# Editing a minibinder against a YraN family protein

The target was a YraN family protein from Lachnoclostridium edouardi.

Target sequence: MTRESGQKAVTTRQKGVIYEAKAAEFLESQGCVIRERNFRCPLGEIDLIIEEGSEIVFVEVKYRKNLEKGWPEEAVGPKKQARIRNAAAWYLRGCPVNTLCRFDVISILNTQIKWIKNAF

Starting minibinder: MSAELERRLLREAIEIVKRKVESGEIPQPKGAYVTAYDEDGEPHYYEVLFNENGEAYPIFKLPPLPEDIDPENYVLVEVRARR

The two are predicted to dock like this:
């Protein structure tokens, strides 16, 4: 008779949601306001859209659980950058003219967080 | 650089483009690459996009600058903080 363990398997998608929530909590602790989580549009997806001061910030969250492998690669590849930029443009259609924006990376290694501002 | 100085320099850059278009020096560009020098002379880089009405929309902060900027339909603008 197979006994269910008290541990649940965590899928890649579920890990992404968990780490994105950690990133959002961190950003809120830094005084940011979360505008959108897991924004999706026909042109692409953005993990977090936040406000820092008067700037709109588009955030890519990268994570790695295993300390032995070190930090996740901080660079966002050209295809991903293009998709994020296209999705950002879609989002910004509803924002005022002269809205100042940037693209950041939140890199998470287990419980440690790096905030790389103006990453791409 | 302070947020107030940044906004002032970006407004100045946008006004420079508007004047060039109004005077006929250039046609309405799709965007501008702006270099703004702060009070310490440090450069800050921006991509300004213009909508069909010539309004800035949006403005993206850029990381410290890449080697090549050869933009089709873009104008290059420099602005400097005054002492």
């Amino acid at each position: 008779m197979t006994r269910e363990s008290g541990q649940k398997a965590v899928t890649t998608r579920q890990k992404g949601v968990i780490y994105e929530a950690k990133a959002a909590e961190f950003l809120e602790s830094q005084g940011c306001v979360i505008r959108e989580r897991n924004f999706r549009c026909p042109l692409g997806e953005i993990d977090l859209i936040i406000e820092e001061g008067s700037e709109i910030v588009f955030v890519e969250v990268k994570y790695r659980k295993n300390l032995e492998k070190g930090w996740p690669e901080e660079a966002v590849g050209p295809k991903k950058q293009a998709r994020i930029r296209n999705a950002a443009a879609w989002y910004l259609r509803g924002c005022p003219v002269n809205t100042l924006c940037r693209f950041d990376v939140i890199s998470i290694l287990n419980t440690q967080i790096k905030w790389i501002k103006n990453a791409f | 650089m302070s947020a107030e100085l940044e906004r002032r320099l970006l407004r100045e850059a946008i006004e420079i483009v508007k004047r060039k278009v109004e005077s006929g020096e250039i046609p309405q560009p799709k965007g501008a690459y702006v270099t703004a020098y702060d009070e310490d002379g440090e450069p800050h880089y921006y991509e300004v996009l213009f909508n069909e009405n010539g309004e800035a929309y949006p403005i993206f902060k850029l990381p410290p600058l890449p080697e090549d900027i050869d933009p089709e339909n873009y104008v290059l603008v420099e602005v400097r903080a005054r002492r």

All structures and binding effects described here were predicted by computation, and none was measured.

## The first helix and the strands

The first design was E6F+E47Q. In the starting binder, Glu6 on the first helix touched target Leu100 and lay near the like-charged target Glu55, while Glu47 on the second strand formed a salt bridge with target Arg85. The variant was predicted to bind less strongly, so the start remained the incumbent. The edited binder could not be placed reliably on the target. Losing the bridge may have outweighed any relief from repulsion.

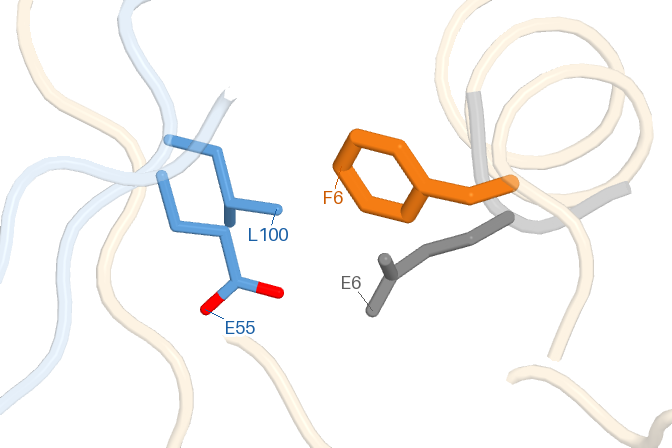
E6F near target Glu55 and Leu100, with the old side chain gray, the new one orange and target residues blue. Only one of the repeated predictions is pictured each time, with dashes for its possible hydrogen bonds; the text follows the consensus of the predictions, so the two can differ.

E6A+A56W+I59E changed Glu6 again, along with Ala56, whose backbone bonded to target Asn98, and Ile59 on the third strand, which touched target Asn98 and Leu100 and paired with the backbone of Thr99 and Cys101. In a word, the prediction was worse, and by a wide margin. No dependable pose emerged. A charge beside the nonpolar target Leu100 was one plausible cause.

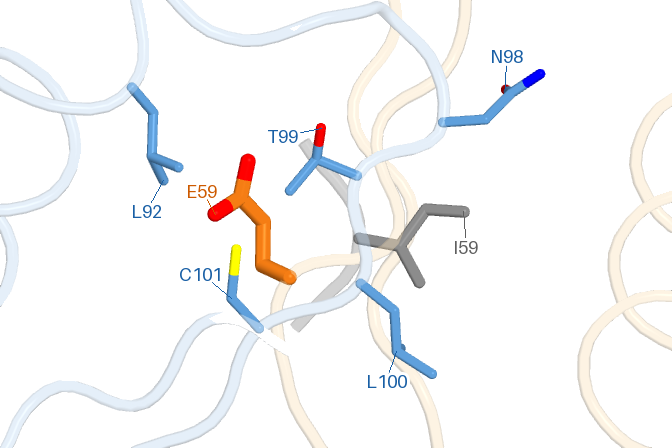
I59E laid onto the earlier pose, near target Asn98, Thr99, Leu100 and Cys101.

K61P+P63G replaced Lys61, which formed a salt bridge with target Glu55, touched target Leu100 and Arg102, and bonded to the backbone of Cys101. The binder's Pro63 rested on target Phe120. Predicted binding came out far weaker than for the incumbent, with no trustworthy pose. Proline lacks both a charge and a backbone amide hydrogen, so it could have disrupted the bridge and the strand pairing together.

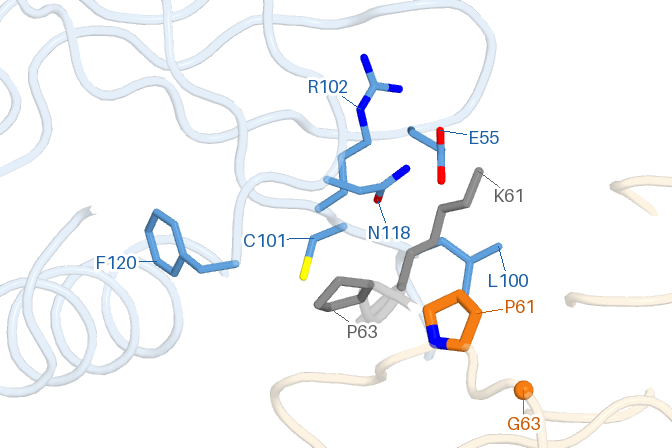
K61P+P63G near target Glu55, Cys101, Arg102 and Phe120.

## The third strand and its flanking loops

I59L+F60Y altered Ile59, beside target Asn98 and Leu100, and Phe60, which lay against target Leu92, Cys101 and Phe103. The predicted strength of binding persisted, and the incumbent stayed. Both new residues kept the old contacts, although binder Glu6 left target Leu100. The site apparently tolerated conservative changes that retained an aliphatic chain and an aromatic ring.

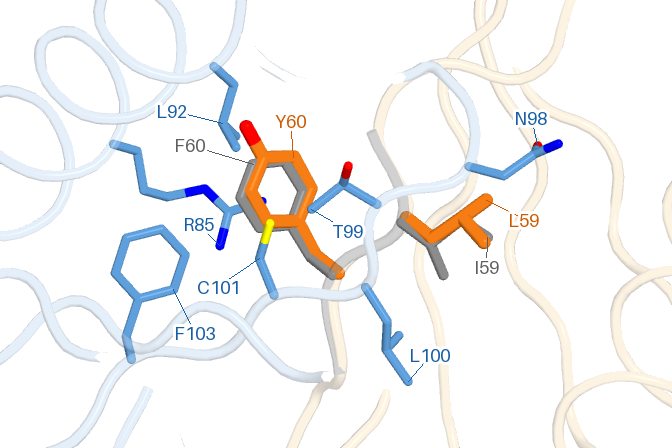
I59L+F60Y near target Leu92, Leu100, Cys101 and Phe103.

P58A replaced a third-strand proline that touched target Leu92. With it in place, modelled binding was stronger, and this design became the incumbent. Ala58 still touched that leucine, binder Phe60 now reached target Phe58 and Ala88, and binder Glu52 gained a salt bridge with target Arg93. Hydrogen bonds from binder Ala56 and Tyr57 to the target backbone disappeared. Removing the proline's constraint may have let the strand seat Phe60 more deeply.

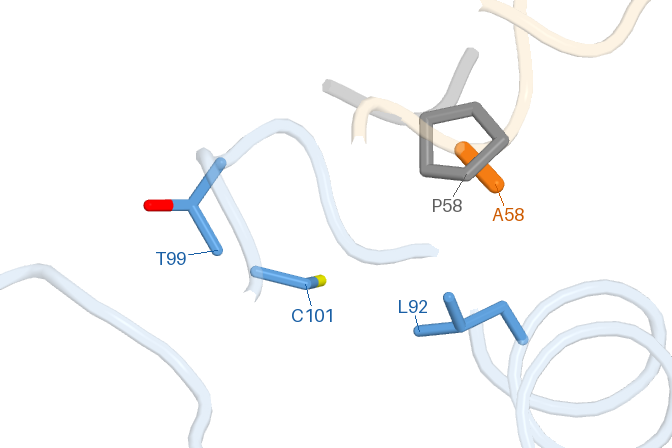
P58A near target Leu92, Thr99 and Cys101.

F60V removed the ring that now contacted target Phe58, Ala88, Leu92, Cys101 and Phe103. Assessed against the target, the variant was predicted to bind less strongly than the incumbent. Val60 reached only Cys101 and Phe103 of that group. Backbone bonds to target Asn98 and Thr99 returned, but apparently could not compensate for an underfilled hydrophobic pocket.

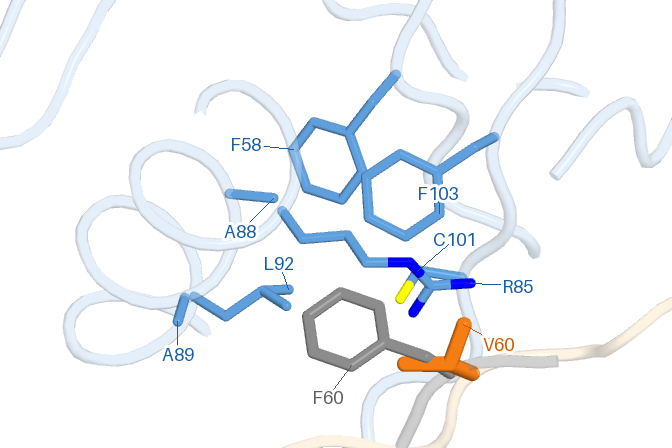
F60V among target Phe58, Ala88, Leu92, Cys101 and Phe103.

N51D+A56P+E67P changed binder loops. Asn51 grazed target Arg93, while Ala56 and Glu67 had no lasting target contact. The variant was predicted to bind more strongly, and all three edits were carried forward. Asp51 still grazed target Arg93, Pro56 brushed target Val97, and Pro67 stayed clear. These contacts did not explain the gain, though the prolines may have stiffened the loops.

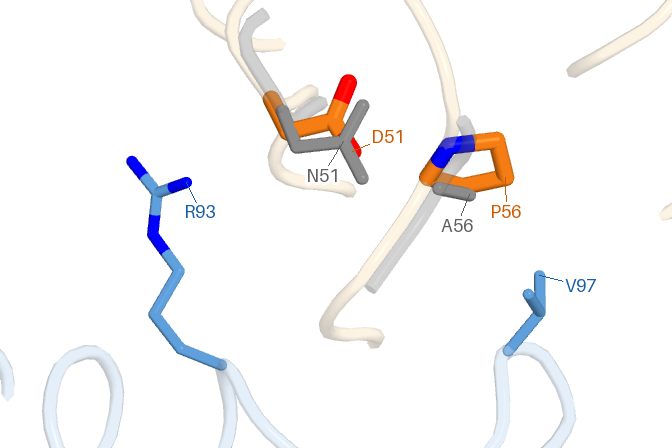
N51D+A56P near target Arg93 and Val97.

E52D+F60E shortened the salt-bridge partner of target Arg93 and replaced the ring lying among target Phe58, Leu92 and Phe103. The predicted outcome, in brief, was far worse. No reliable pose was found. Burying a carboxylate in a nonpolar pocket is costly, which made F60E the likelier cause, although it was not tested alone.

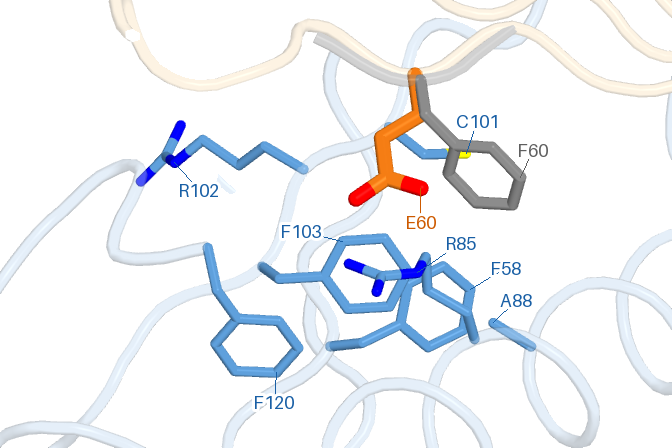
F60E laid onto the earlier pose, near target Phe58, Ala88 and Phe103.

## Around target Leu100 and Leu92

L10Y+I59W enlarged two binder residues near target Leu100: Leu10 only skimmed it, whereas Ile59 lay against it and bonded to the backbone of target Cys101. Computed binding came out stronger, making this the new incumbent. Trp59 kept those contacts and added target Thr99, while Tyr10 brushed target Asn98. Binder Arg7 gained a hydrogen bond to that asparagine's backbone, and binder Lys61 shifted from target Arg102 to Asn118. The broad indole may have covered the target loop better, though neither edit was isolated.

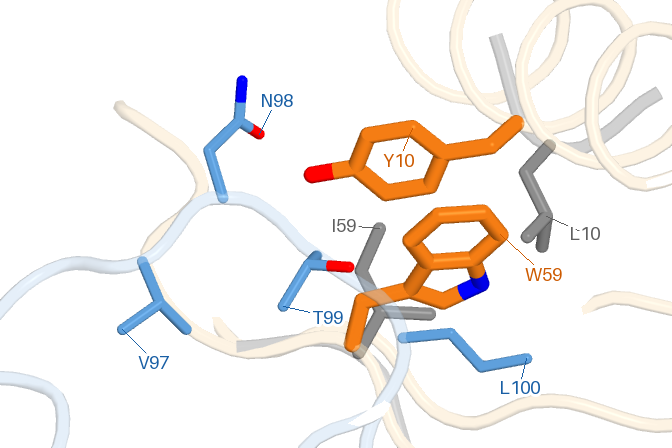
L10Y+I59W near target Val97, Asn98, Thr99 and Leu100.

W59A+F60V exchanged the ring on target Thr99 and Leu100 and the ring in the pocket around target Phe103. The predicted strength of binding shrank sharply. Ala59 kept only its backbone bond, Val60 touched only target Cys101 and Phe103, and the recent gains at binder Arg7 and Lys61 vanished. Strand pairing seemed to need the support of side-chain packing.

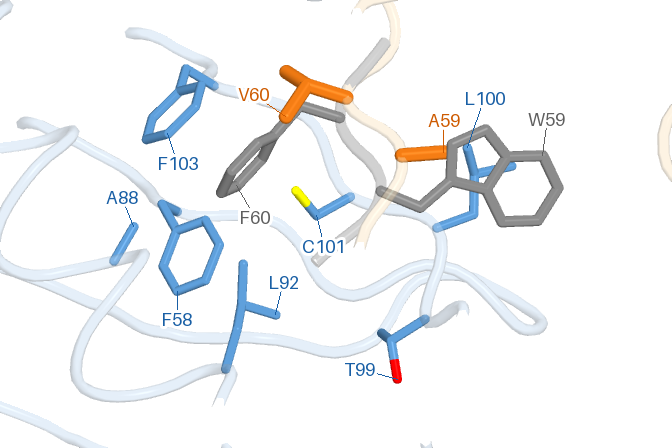
W59A+F60V near target Phe58, Leu92, Thr99, Leu100 and Phe103.

Y57F removed the hydroxyl from Tyr57, which lay against Ala89, Leu92 and Arg93 on a target helix. With it in place, expected binding was about the same, and the incumbent was retained. Phe57 made the same contacts, suggesting that the ring did the work.

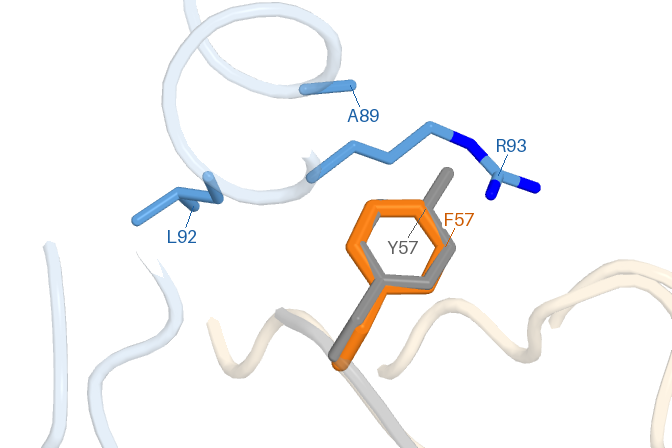
Y57F against target Ala89, Leu92 and Arg93.

Y46H+E47Q+F60V changed Tyr46, which touched target Leu100, Glu47, which paired with target Arg85, and the pocket residue Phe60. The variant was predicted to bind the target far less strongly than the incumbent. His46 and Gln47 made no steady contact, and Val60 again reached only part of the pocket. Binder Arg7 and Trp59 also lost target Asn98 and Thr99, respectively. Losses on both strands probably added up.

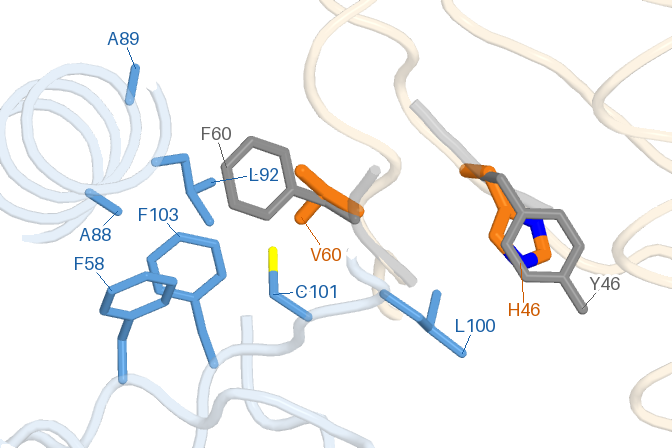
Y46H+F60V near target Phe58, Leu92, Leu100 and Phe103.

W59D+P63L replaced the indole covering target Thr99 and Leu100 and the proline resting on target Phe120. Put briefly, the prediction was much worse. The binder's placement became uncertain. As with glutamate earlier, an acid at position 59 may have suited this surface poorly, but both came with other edits.

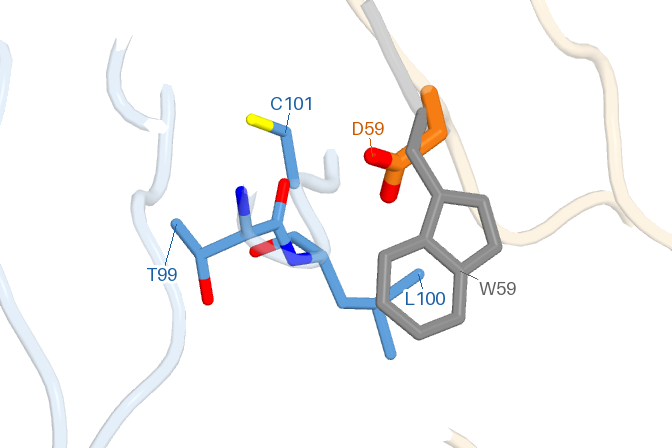
W59D laid onto the earlier pose, near target Thr99, Leu100 and Cys101.

## The rim and the central pocket

E6A+R7H+L62I changed Glu6, near the like-charged target Glu55, Arg7, bonded to the backbone of target Asn98, and Leu62, whose backbone bonded to target Asn118. Predicted binding came out about equal to the incumbent's, and the edits were dropped. Ala6 made no steady contact, His7 kept the hydrogen bond, and Ile62 grazed target Arg85, whose bridge to binder Glu47 was lost. Binder Lys61 moved near the like-charged target Arg102. Small gains and losses may have cancelled.

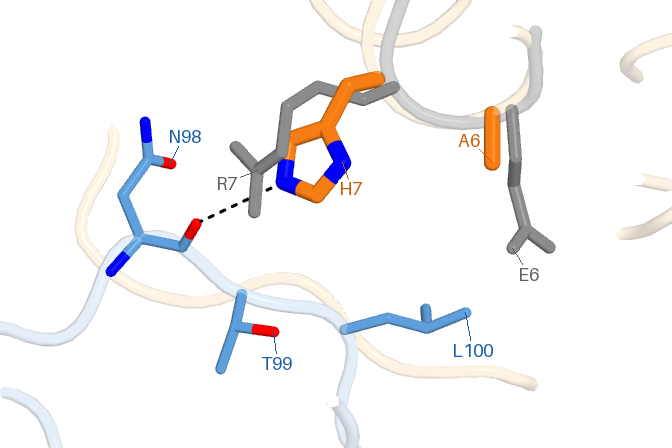
E6A+R7H near target Asn98, Thr99 and Leu100.

I16L altered a first-helix residue with no lasting target contact. The modelled strength of binding held, and the incumbent stayed. Leu16 also remained off the interface, where such a mild exchange presumably mattered little.

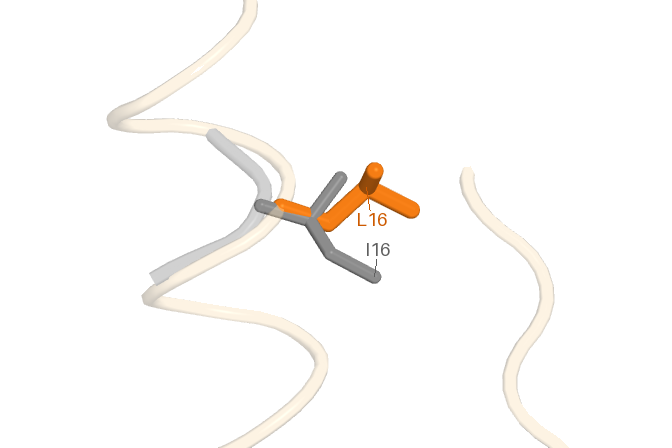
I16L, with no target residue close enough to be drawn.

E47L+L49A changed the second strand, where Glu47 paired with target Arg85 and Leu49 lightly touched target Ala89. With these edits in place, predicted binding was far weaker, and no convincing pose remained. The bridge had disappeared harmlessly in E6A+R7H+L62I, so its loss seemed an incomplete explanation. Trimming Leu49 may also have loosened the binder's own packing.

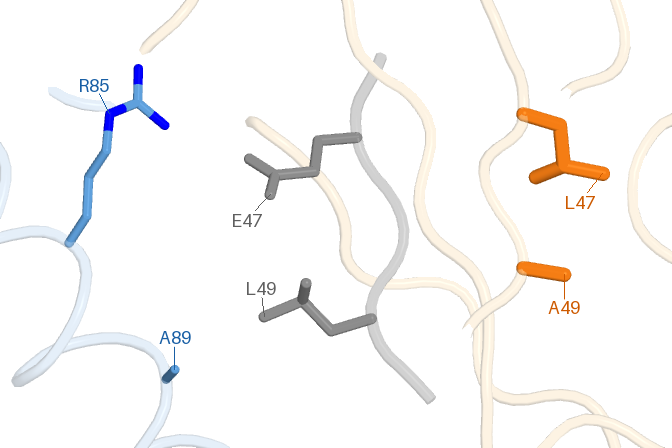
E47L+L49A laid onto the earlier pose, near target Arg85 and Ala89.

Y57F+P64E revisited Tyr57, against target Ala89, Leu92 and Arg93, and changed Pro64, a loop residue without steady target contact. In a word, the prediction was better, and this design became the incumbent. Phe57 kept its contacts, Glu64 made none that lasted, and binder Pro63 gained target Asn118. Because Y57F alone had been neutral, P64E probably supplied the gain, by itself or in combination, perhaps by letting the loop settle closer.

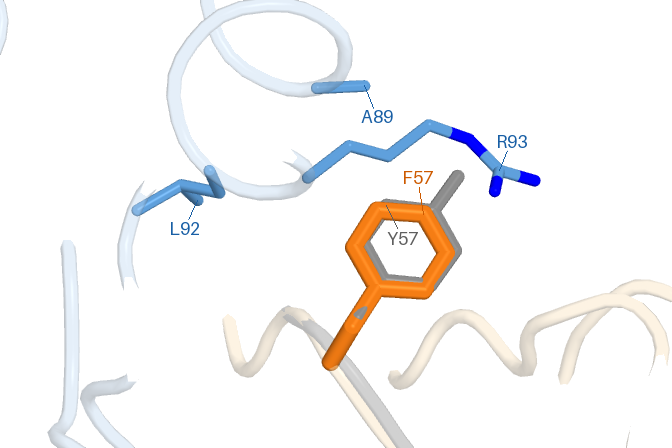
Y57F beside target Ala89, Leu92 and Arg93.

F60H replaced the ring contacting target Phe58, Ala88, Leu92, Cys101 and Phe103. Assessed against the target, the variant was expected to bind far less strongly than the incumbent. His60 retained only Cys101 and Phe103 of those partners, and binder Lys61 left target Asn118 for the like-charged Arg102. Histidine, though aromatic, was probably too small and polar for this pocket.

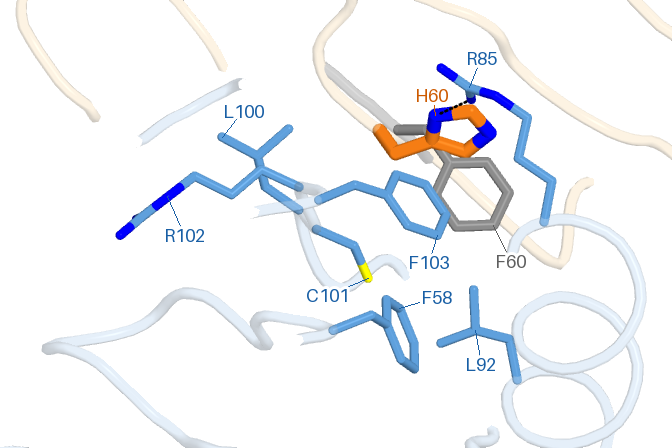
F60H among target Phe58, Leu92, Cys101 and Phe103.

## The whole interface

The best design carried L10Y+N51D+A56P+Y57F+P58A+I59W+P64E+E67P and was predicted, with a confidently modelled interface, to bind far more strongly than the start.

Final sequence: MSAELERRLYREAIEIVKRKVESGEIPQPKGAYVTAYDEDGEPHYYEVLFDENGEPFAWFKLPELPPDIDPENYVLVEVRARR

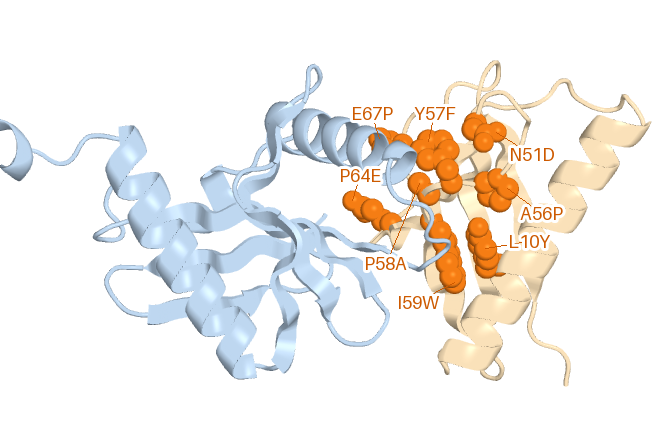
The final complex, with the target pale blue, the binder pale orange and side chains that differ from the start as orange spheres.

The predictions favored an interface carried by binder positions 57 to 61, a strand paired with the backbone of target Cys101. Position 60 needed a large, mostly nonpolar ring: phenylalanine served, and tyrosine was tolerated alongside I59L. Position 59 suited a bulky hydrophobic residue over target Leu100, with tryptophan favored together with Tyr10, which finally hydrogen-bonded to target Asn98. Alanine outdid proline at 58, and either phenylalanine or tyrosine at 57 covered the target helix.

Around this strand, the favored design kept Lys61 and Glu52 opposite target Glu55 and Arg93, Tyr46 on target Leu100, and Pro63 on target Asn118 and Phe120. The predictions argued most directly against valine or histidine at 60. On the less direct evidence of combined edits, they also disfavored acids at 59 or 60, alanine at 59, proline at 61, and stripping the second strand of its contacts.